Target, the bacterial HTH-type transcriptional regulator DdrOC: MESLAQRFGRVVRDMRVERGLSQVDFGERCGFYQTYLSRIENGRANPSLNAVEVIANALGVTVYQLFDRVRDS

Starting nanobody, numbered sequentially along the chain: QLQLVETGGGLVKPGGSLRLSCVVSGFYVSLAGMAWVRQAPGKELEWVSSIDAIEGDTYYEDSVKGRFTISTDNAKNTLYLQMSSLKPEDTAVYYCARLSFRGDEYSYWGQGTQVTVSS

Backbone model:
């Protein structure tokens, strides 16, 4: 069974790729280090609520829309 | 809009202490690599200290090690530099900066705050 962190990370990566954003471009939008973004996308991190909000904003969606996508994944 | 605002500079006698603050908006210091960089009159920019808030690691240039402490207050979204045992050679404009995604350069800078250490 895929964990929530794994599902969240996969959805974030998919949405980033759909928008044509490299990890560098997306990470700069978020203000993240490269290793942290990589760990999030691979389901190896437990991002804080503030990190989730930053991610949603960088993707151009609300936190609710982001988690709707996670739910449907 | 990203904004970094340094405060807390001033004139202080040798041996004295001073605390610099950098209030940040537009990103979370708790999720970023942050640094203090200084420029003495007629000198090149010099890295002073860095903090990786995610890993909790702090780093210091050799001449300030044991005298300066970098820290954050995540609730206030603020970066600090506590300076003690100040020397005339610490005289400089001090800048707050965010490290780039790869950590090899500075993405954003503040306007700087002047620290002057003299008798």
């Amino acid at each position: 069974m895929e964990s929530l962190a794994q599902r969240f990370g996969r959805v974030v990566r998919d949405m980033r790729v759909e928008r044509g954003l490299s990890q560098v471009d997306f990470g700069e939008r978020c203000g993240f280090y490269q290793t942290y973004l990589s760990r999030i996308e691979n389901g190896r991190a437990n991002p804080s609520l503030n990190a989730v909000e930053v991610i949603a904003n960088a993707l151009g969606v609300t936190v609710y829309q982001l988690f709707d996508r996670v739910r449907d994944s | 809009q990203l904004q970094l605002v340094e405060t807390g500079g001033g004139l202080v006698k040798p041996g004295g202490s001073l605390r610099l603050s950098c209030v940040v908006s537009g990103f979370y210091v708790s999720l970023a690599g942050m640094a203090w960089v200084r420029q003495a009159p007629g000198k090149e920019l010099e890295w002073v200290s860095s903090i990786d808030a995610i890993e909790g690691d702090t780093y210091y240039e050799d001449s300030v090690k044991g005298r300066f402490t970098i820290s954050t207050d995540n609730a206030k979204n603020t970066l600090y530099l506590q300076m003690s045992s100040l020397k005339p050679e610490d005289t400089a404009v001090y800048y707050c900066a965010r490290l780039s995604f790869r950590g090899d350069e500075y993405s954003y800078w503040g306007q700087g705050t002047q620290v002057t250490v003299s008798s």

All structures and binding outcomes here are computational predictions, and none has been measured.

## Mutant 1

Q: What does A32L, a larger hydrophobic side chain in CDR1, do to the starting design?

A: It is expected to reduce affinity, so the start remains the incumbent, or best design so far. Neither version can be placed reliably on the target, which leaves no contacts to explain the difference.

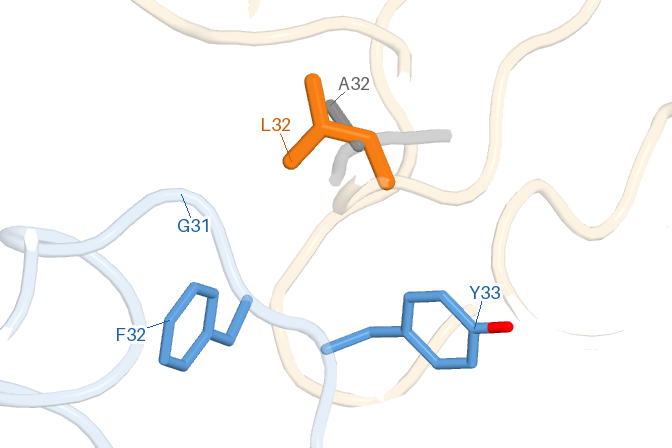
A32L near target Gly31, Phe32 and Tyr33, with the old side chain gray, the new one orange and target residues blue. These views use one predicted model apiece and draw its polar contacts as dashes; a bond that most other predictions lack is treated as absent in the text.

## Mutant 2

Q: How does the start respond to L31M+F101H, in CDR1 and CDR3 respectively?

A: The modelled interaction gets weaker, and the pair is dropped. Methionine is more flexible than leucine, and histidine more polar than phenylalanine, but the docking is uncertain before and after, and neither change can be singled out.

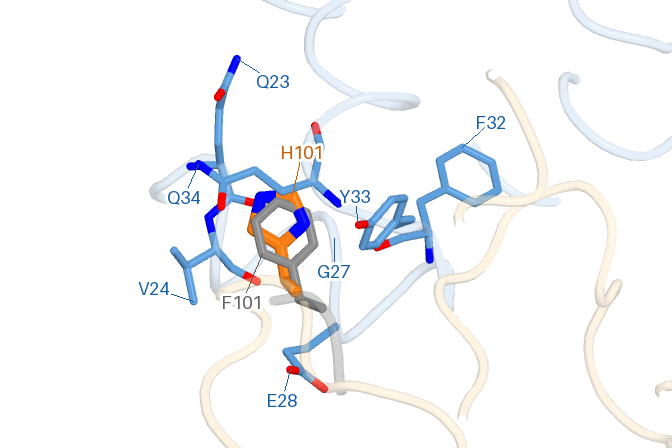
F101H with target Gln23, Val24, Gly27, Glu28, Phe32, Tyr33 and Gln34.

## Mutant 3

Q: F27L trades an aromatic ring in CDR1 for a branched aliphatic side chain. What follows?

A: Predicted affinity is about the same, and the incumbent keeps Phe27. With the binding geometry still unresolved, this says little about what the position prefers.

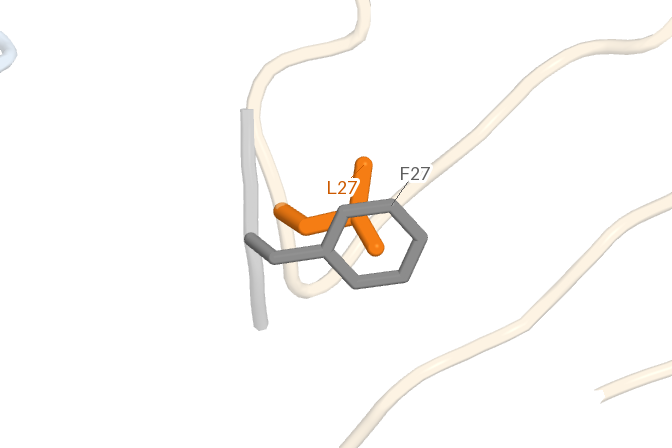
F27L, with no target residue close enough to be drawn.

## Mutant 4

Q: What comes of adding a positive charge to CDR3 with S107R?

A: The modelled interaction holds roughly steady, so Ser107 stays. The start has no dependable placement, whereas the mutant docks with Arg107 forming a salt bridge to target Glu28. A plausible charge pair is evidently no guarantee of a predicted gain.

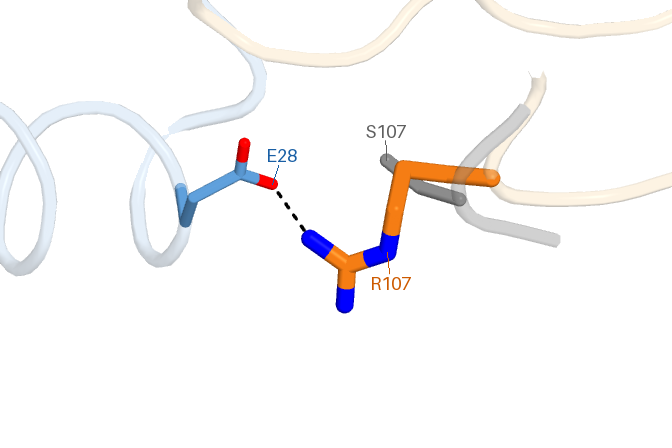
S107R beside target Glu28.

## Mutant 5

Q: G33Y gives a CDR1 glycine a large aromatic side chain. How does the design fare?

A: The change is expected to enhance affinity, and this mutant becomes the incumbent. In place of the start's uncertain docking, binder Tyr33 now rests against target Tyr33, a loop residue. The ring probably supplies packing surface that glycine lacks, and replacing glycine may also restrain CDR1.

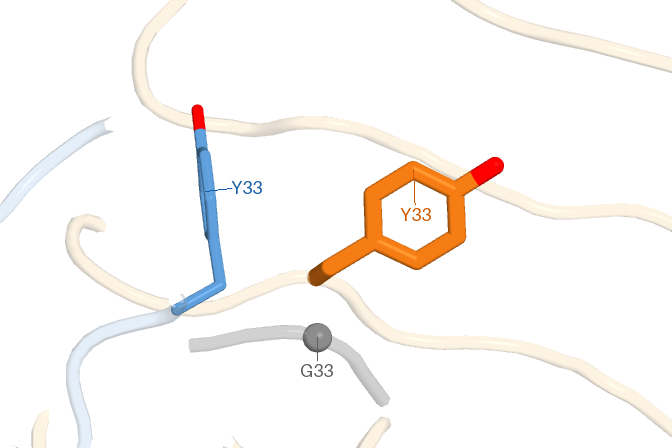
The binder's G33Y change beside target Tyr33.

## Mutant 6

Q: With G33Y in place, what is the effect of A32L+D104V, in CDR1 and CDR3?

A: The modelled interaction gets stronger, and both changes join the incumbent. Binder Ala32 only grazes target Gly31 and Tyr33, while Leu32 packs against Gly31, whose lack of a side chain allows a close approach. Binder Phe27 also gains contact with target Cys30 and Gly31. Neither Asp104 nor Val104 touches the target consistently.

The contacts point toward Leu32, yet A32L alone is expected to hurt in mutant 1. Leucine may need the neighbouring tyrosine, or D104V may help indirectly.

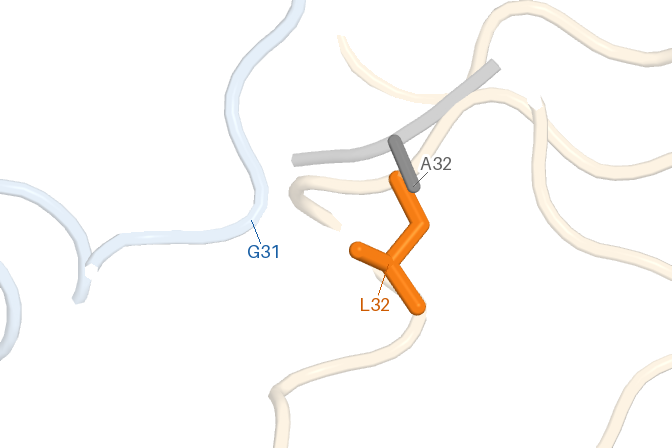
A32L beside target Gly31.

## Mutant 7

Q: What happens when R98S+F101G shrinks two CDR3 residues?

A: Predicted affinity falls sharply, and the incumbent stands. Its Arg98 forms a salt bridge with target Glu28 and lies against Gly31. Its Phe101 nestles among target Gln23, Val24, Gly27, Glu28, Tyr33, Gln34 and Leu37, with main-chain hydrogen bonds to Glu28 and the backbone of Gln34. The mutant no longer docks reliably, plausibly because it loses both the charge and the ring, though their shares cannot be separated.

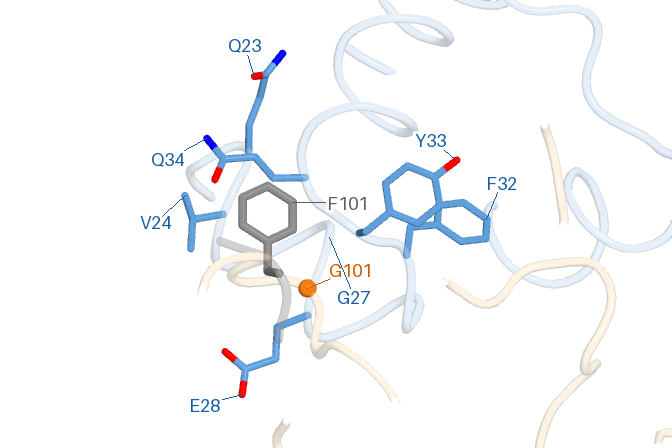
F101G with target Gln23, Val24, Gly27, Glu28, Phe32, Tyr33 and Gln34.

## Mutant 8

Q: How does L32V+R98H, spanning CDR1 and CDR3, compare with the incumbent?

A: It is expected to hurt badly and is discarded. Binder Leu32 and Arg98 both meet target Gly31 in the incumbent, but the mutant has no clear binding mode. Valine has less reach than leucine, and the shorter, mostly neutral histidine is unlikely to preserve the salt bridge to target Glu28. Either could contribute.

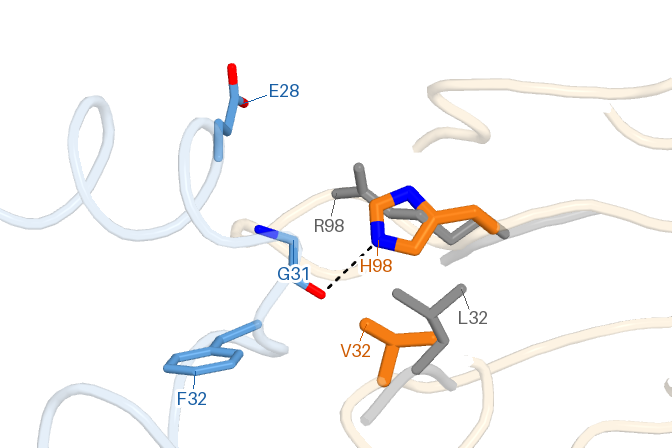
L32V+R98H with target Glu28, Gly31 and Phe32.

## Mutant 9

Q: I54W puts a bulky aromatic residue in CDR2. What is the result?

A: The modelled interaction gets much weaker, so Ile54 is retained. Tryptophan meets target Tyr33 and Tyr36, just as isoleucine does. Binder Leu31 even gains contact with target Val54, and binder Arg98 adds a hydrogen bond to the backbone of target Gly31. However, the salt bridge from binder Glu55 to target Arg39 disappears. The larger ring may shift CDR2 enough to break that pair, at a cost the new contacts do not repay.

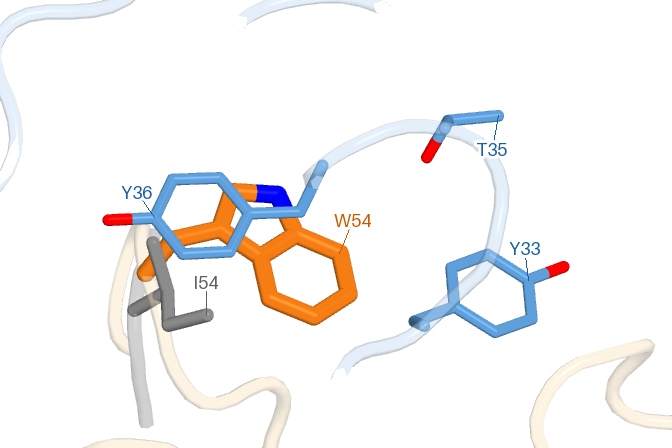
I54W with target Tyr33, Thr35 and Tyr36.

## Mutant 10

Q: What does R98N do as a single change in CDR3?

A: It is expected to reduce affinity greatly, and Arg98 stays. The arginine's contacts with target Glu28 and Gly31 give way to an uncertain placement of the whole binder. Unlike mutants 7 and 8, this one isolates position 98. Serine, histidine and asparagine are all polar, which suggests that the site needs arginine's length, its charge or both.

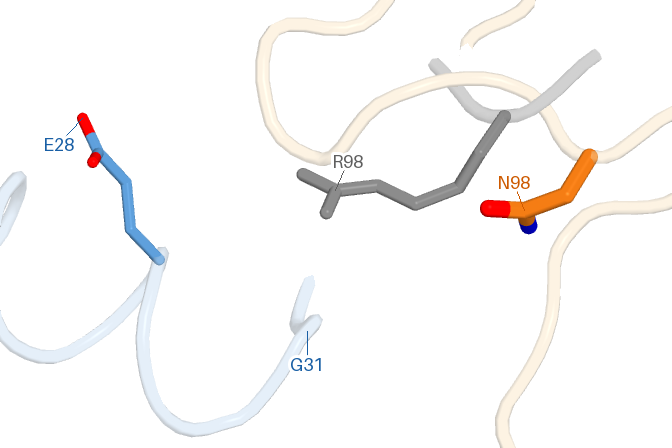
R98N with target Glu28 and Gly31.

## Mutant 11

Q: Both changes in Y28P+L32M lie in CDR1. How does the pair perform?

A: A large loss of affinity is predicted, and neither is kept. In the incumbent, Tyr28 lies against target Asn50 and Val54 and hydrogen-bonds to Glu53, while binder Leu32 covers target Gly31. The mutant finds no convincing position. Proline removes the ring and hydroxyl and constrains the backbone, making it a reasonable suspect, but methionine may share the blame.

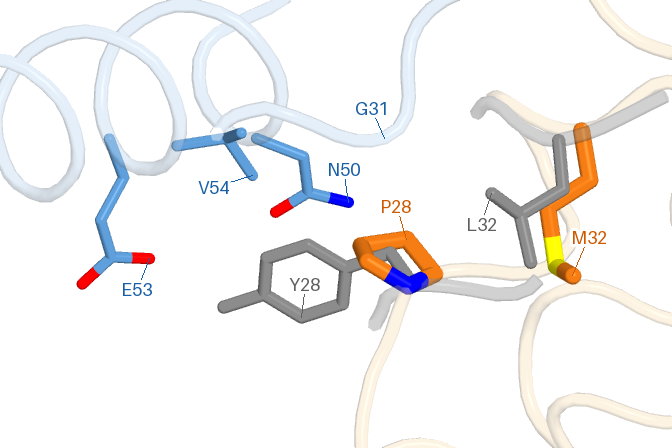
Y28P+L32M with target Gly31, Asn50, Glu53 and Val54.

## Mutant 12

Q: L32A+R102N restores the original CDR1 alanine and removes a CDR3 charge. What is the effect?

A: The modelled interaction becomes far weaker, leaving the incumbent in place. Binder Leu32 packs against target Gly31, whereas Arg102 merely brushes target Val24 and Gln34. With both replaced, the docking is unreliable. Lost leucine packing may matter, but mutant 5 docks with Ala32, so Arg102 could be more important than its light contacts imply.

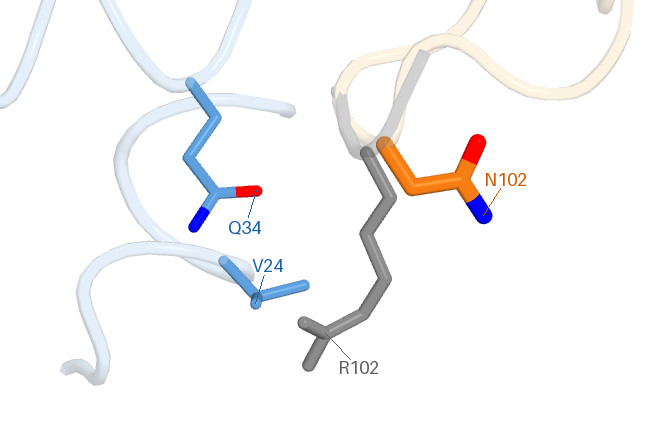
R102N with target Val24 and Gln34.

## Mutant 13

Q: What about L32Q+R102L, which makes the CDR1 site polar and the CDR3 site hydrophobic?

A: This pair is expected to hurt severely and is set aside, with no trustworthy placement on the target. Glutamine may suit the surface at target Gly31 less well than leucine. Binder Leu102, meanwhile, lacks the charged tip of the arginine that skims target Val24 and Gln34. The two effects remain entangled.

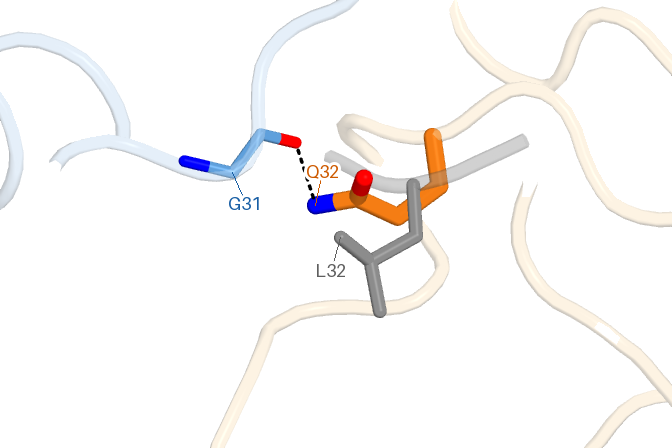
L32Q beside target Gly31.

## Mutant 14

Q: How do the adjacent CDR3 changes F101Y+R102P affect the incumbent?

A: Predicted affinity drops steeply, so neither is adopted. The incumbent's Phe101 packs broadly against the target, with Arg102 at the edge, but the mutant's geometry is unresolved. Tyrosine's extra hydroxyl might not fit, or proline might distort the main chain that hydrogen-bonds to target Glu28 and Gln34. Neither explanation is tested alone.

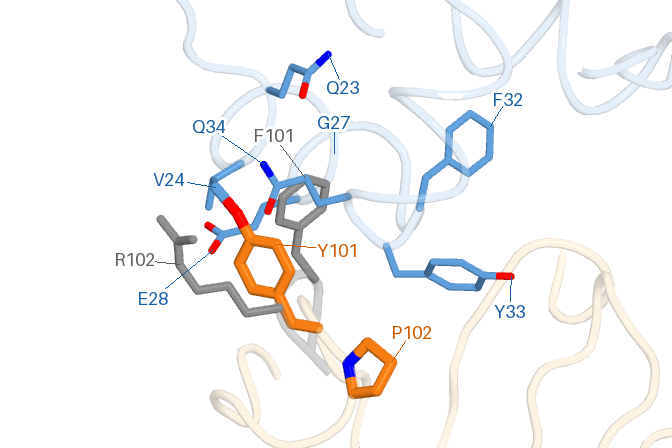
F101Y+R102P with target Gln23, Val24, Gly27, Glu28, Phe32, Tyr33 and Gln34.

## Mutant 15

Q: M34L exchanges one hydrophobic CDR1 residue for another. What does it do?

A: It is expected to help, and the mutant takes over as incumbent. Neither Met34 nor Leu34 makes lasting contact with the target, but binder Phe27 now also reaches target Arg29. The effect is probably indirect: this position usually faces the nanobody core, where leucine could adjust how CDR1 sits.

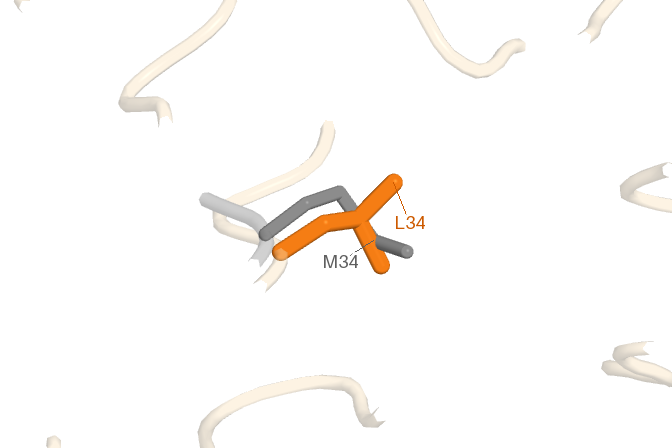
M34L, with no target residue near enough to be shown.

## Mutant 16

Q: What happens when Y28H puts a smaller, more polar ring in CDR1?

A: The modelled interaction gets much weaker, and the incumbent keeps Tyr28. Histidine still meets target Asn50 but loses tyrosine's packing against target Val54 and its hydrogen bond to Glu53. It seems too short to span this helical patch.

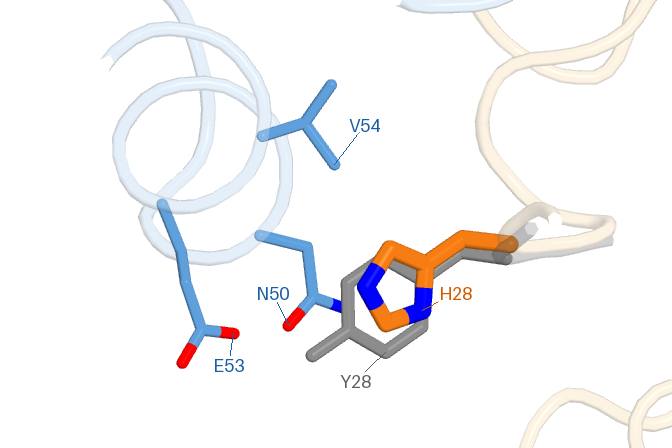
Y28H with target Asn50, Glu53 and Val54.

## What the predictions favor

The best design overall is mutant 15, which carries A32L+G33Y+M34L+D104V. Its predicted binding is far stronger than the start's, and its interface is modelled with moderate confidence.

Final sequence: QLQLVETGGGLVKPGGSLRLSCVVSGFYVSLLYLAWVRQAPGKELEWVSSIDAIEGDTYYEDSVKGRFTISTDNAKNTLYLQMSSLKPEDTAVYYCARLSFRGVEYSYWGQGTQVTVSS

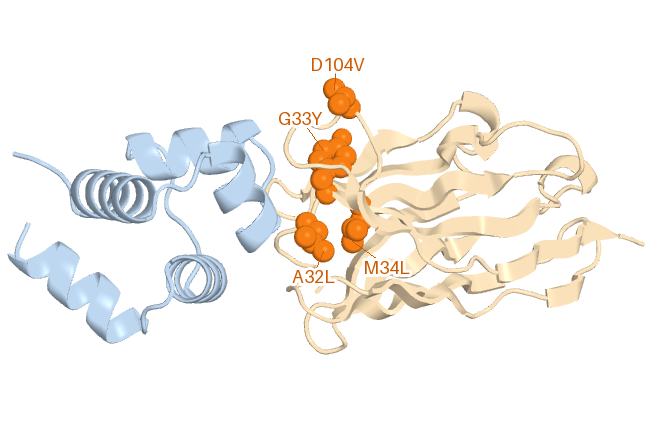
The final complex, with the target pale blue, the binder pale orange and side chains that differ from the start as orange spheres.

In CDR1, the predictions favor aromatic and hydrophobic side chains around the target's Gly31–Tyr33 loop. Binder Tyr33 meets target Tyr33, binder Phe27 and Leu32 converge on target Gly31, and binder Leu31 lies against target Phe32, Ala51 and Val54. Binder position 28 prefers a tyrosine that reaches target Glu53 and Val54, while leucine at 34 appears to give indirect support.

In CDR2, the favored arrangement has Asp52 hydrogen-bonded to target Tyr33, a moderately sized Ile54 against target Tyr33 and Tyr36, and an acidic Glu55 paired with target Arg39. In CDR3, it has the long, positive Arg98 paired with target Glu28. Binder Phe101 supplies broad aromatic packing, although it is never changed alone.

The predictions argue against shortening or neutralizing binder Arg98, shrinking Tyr28 and enlarging Ile54 to tryptophan. They also suggest caution in replacing Leu32, Phe101 or Arg102, where the evidence comes only from paired changes.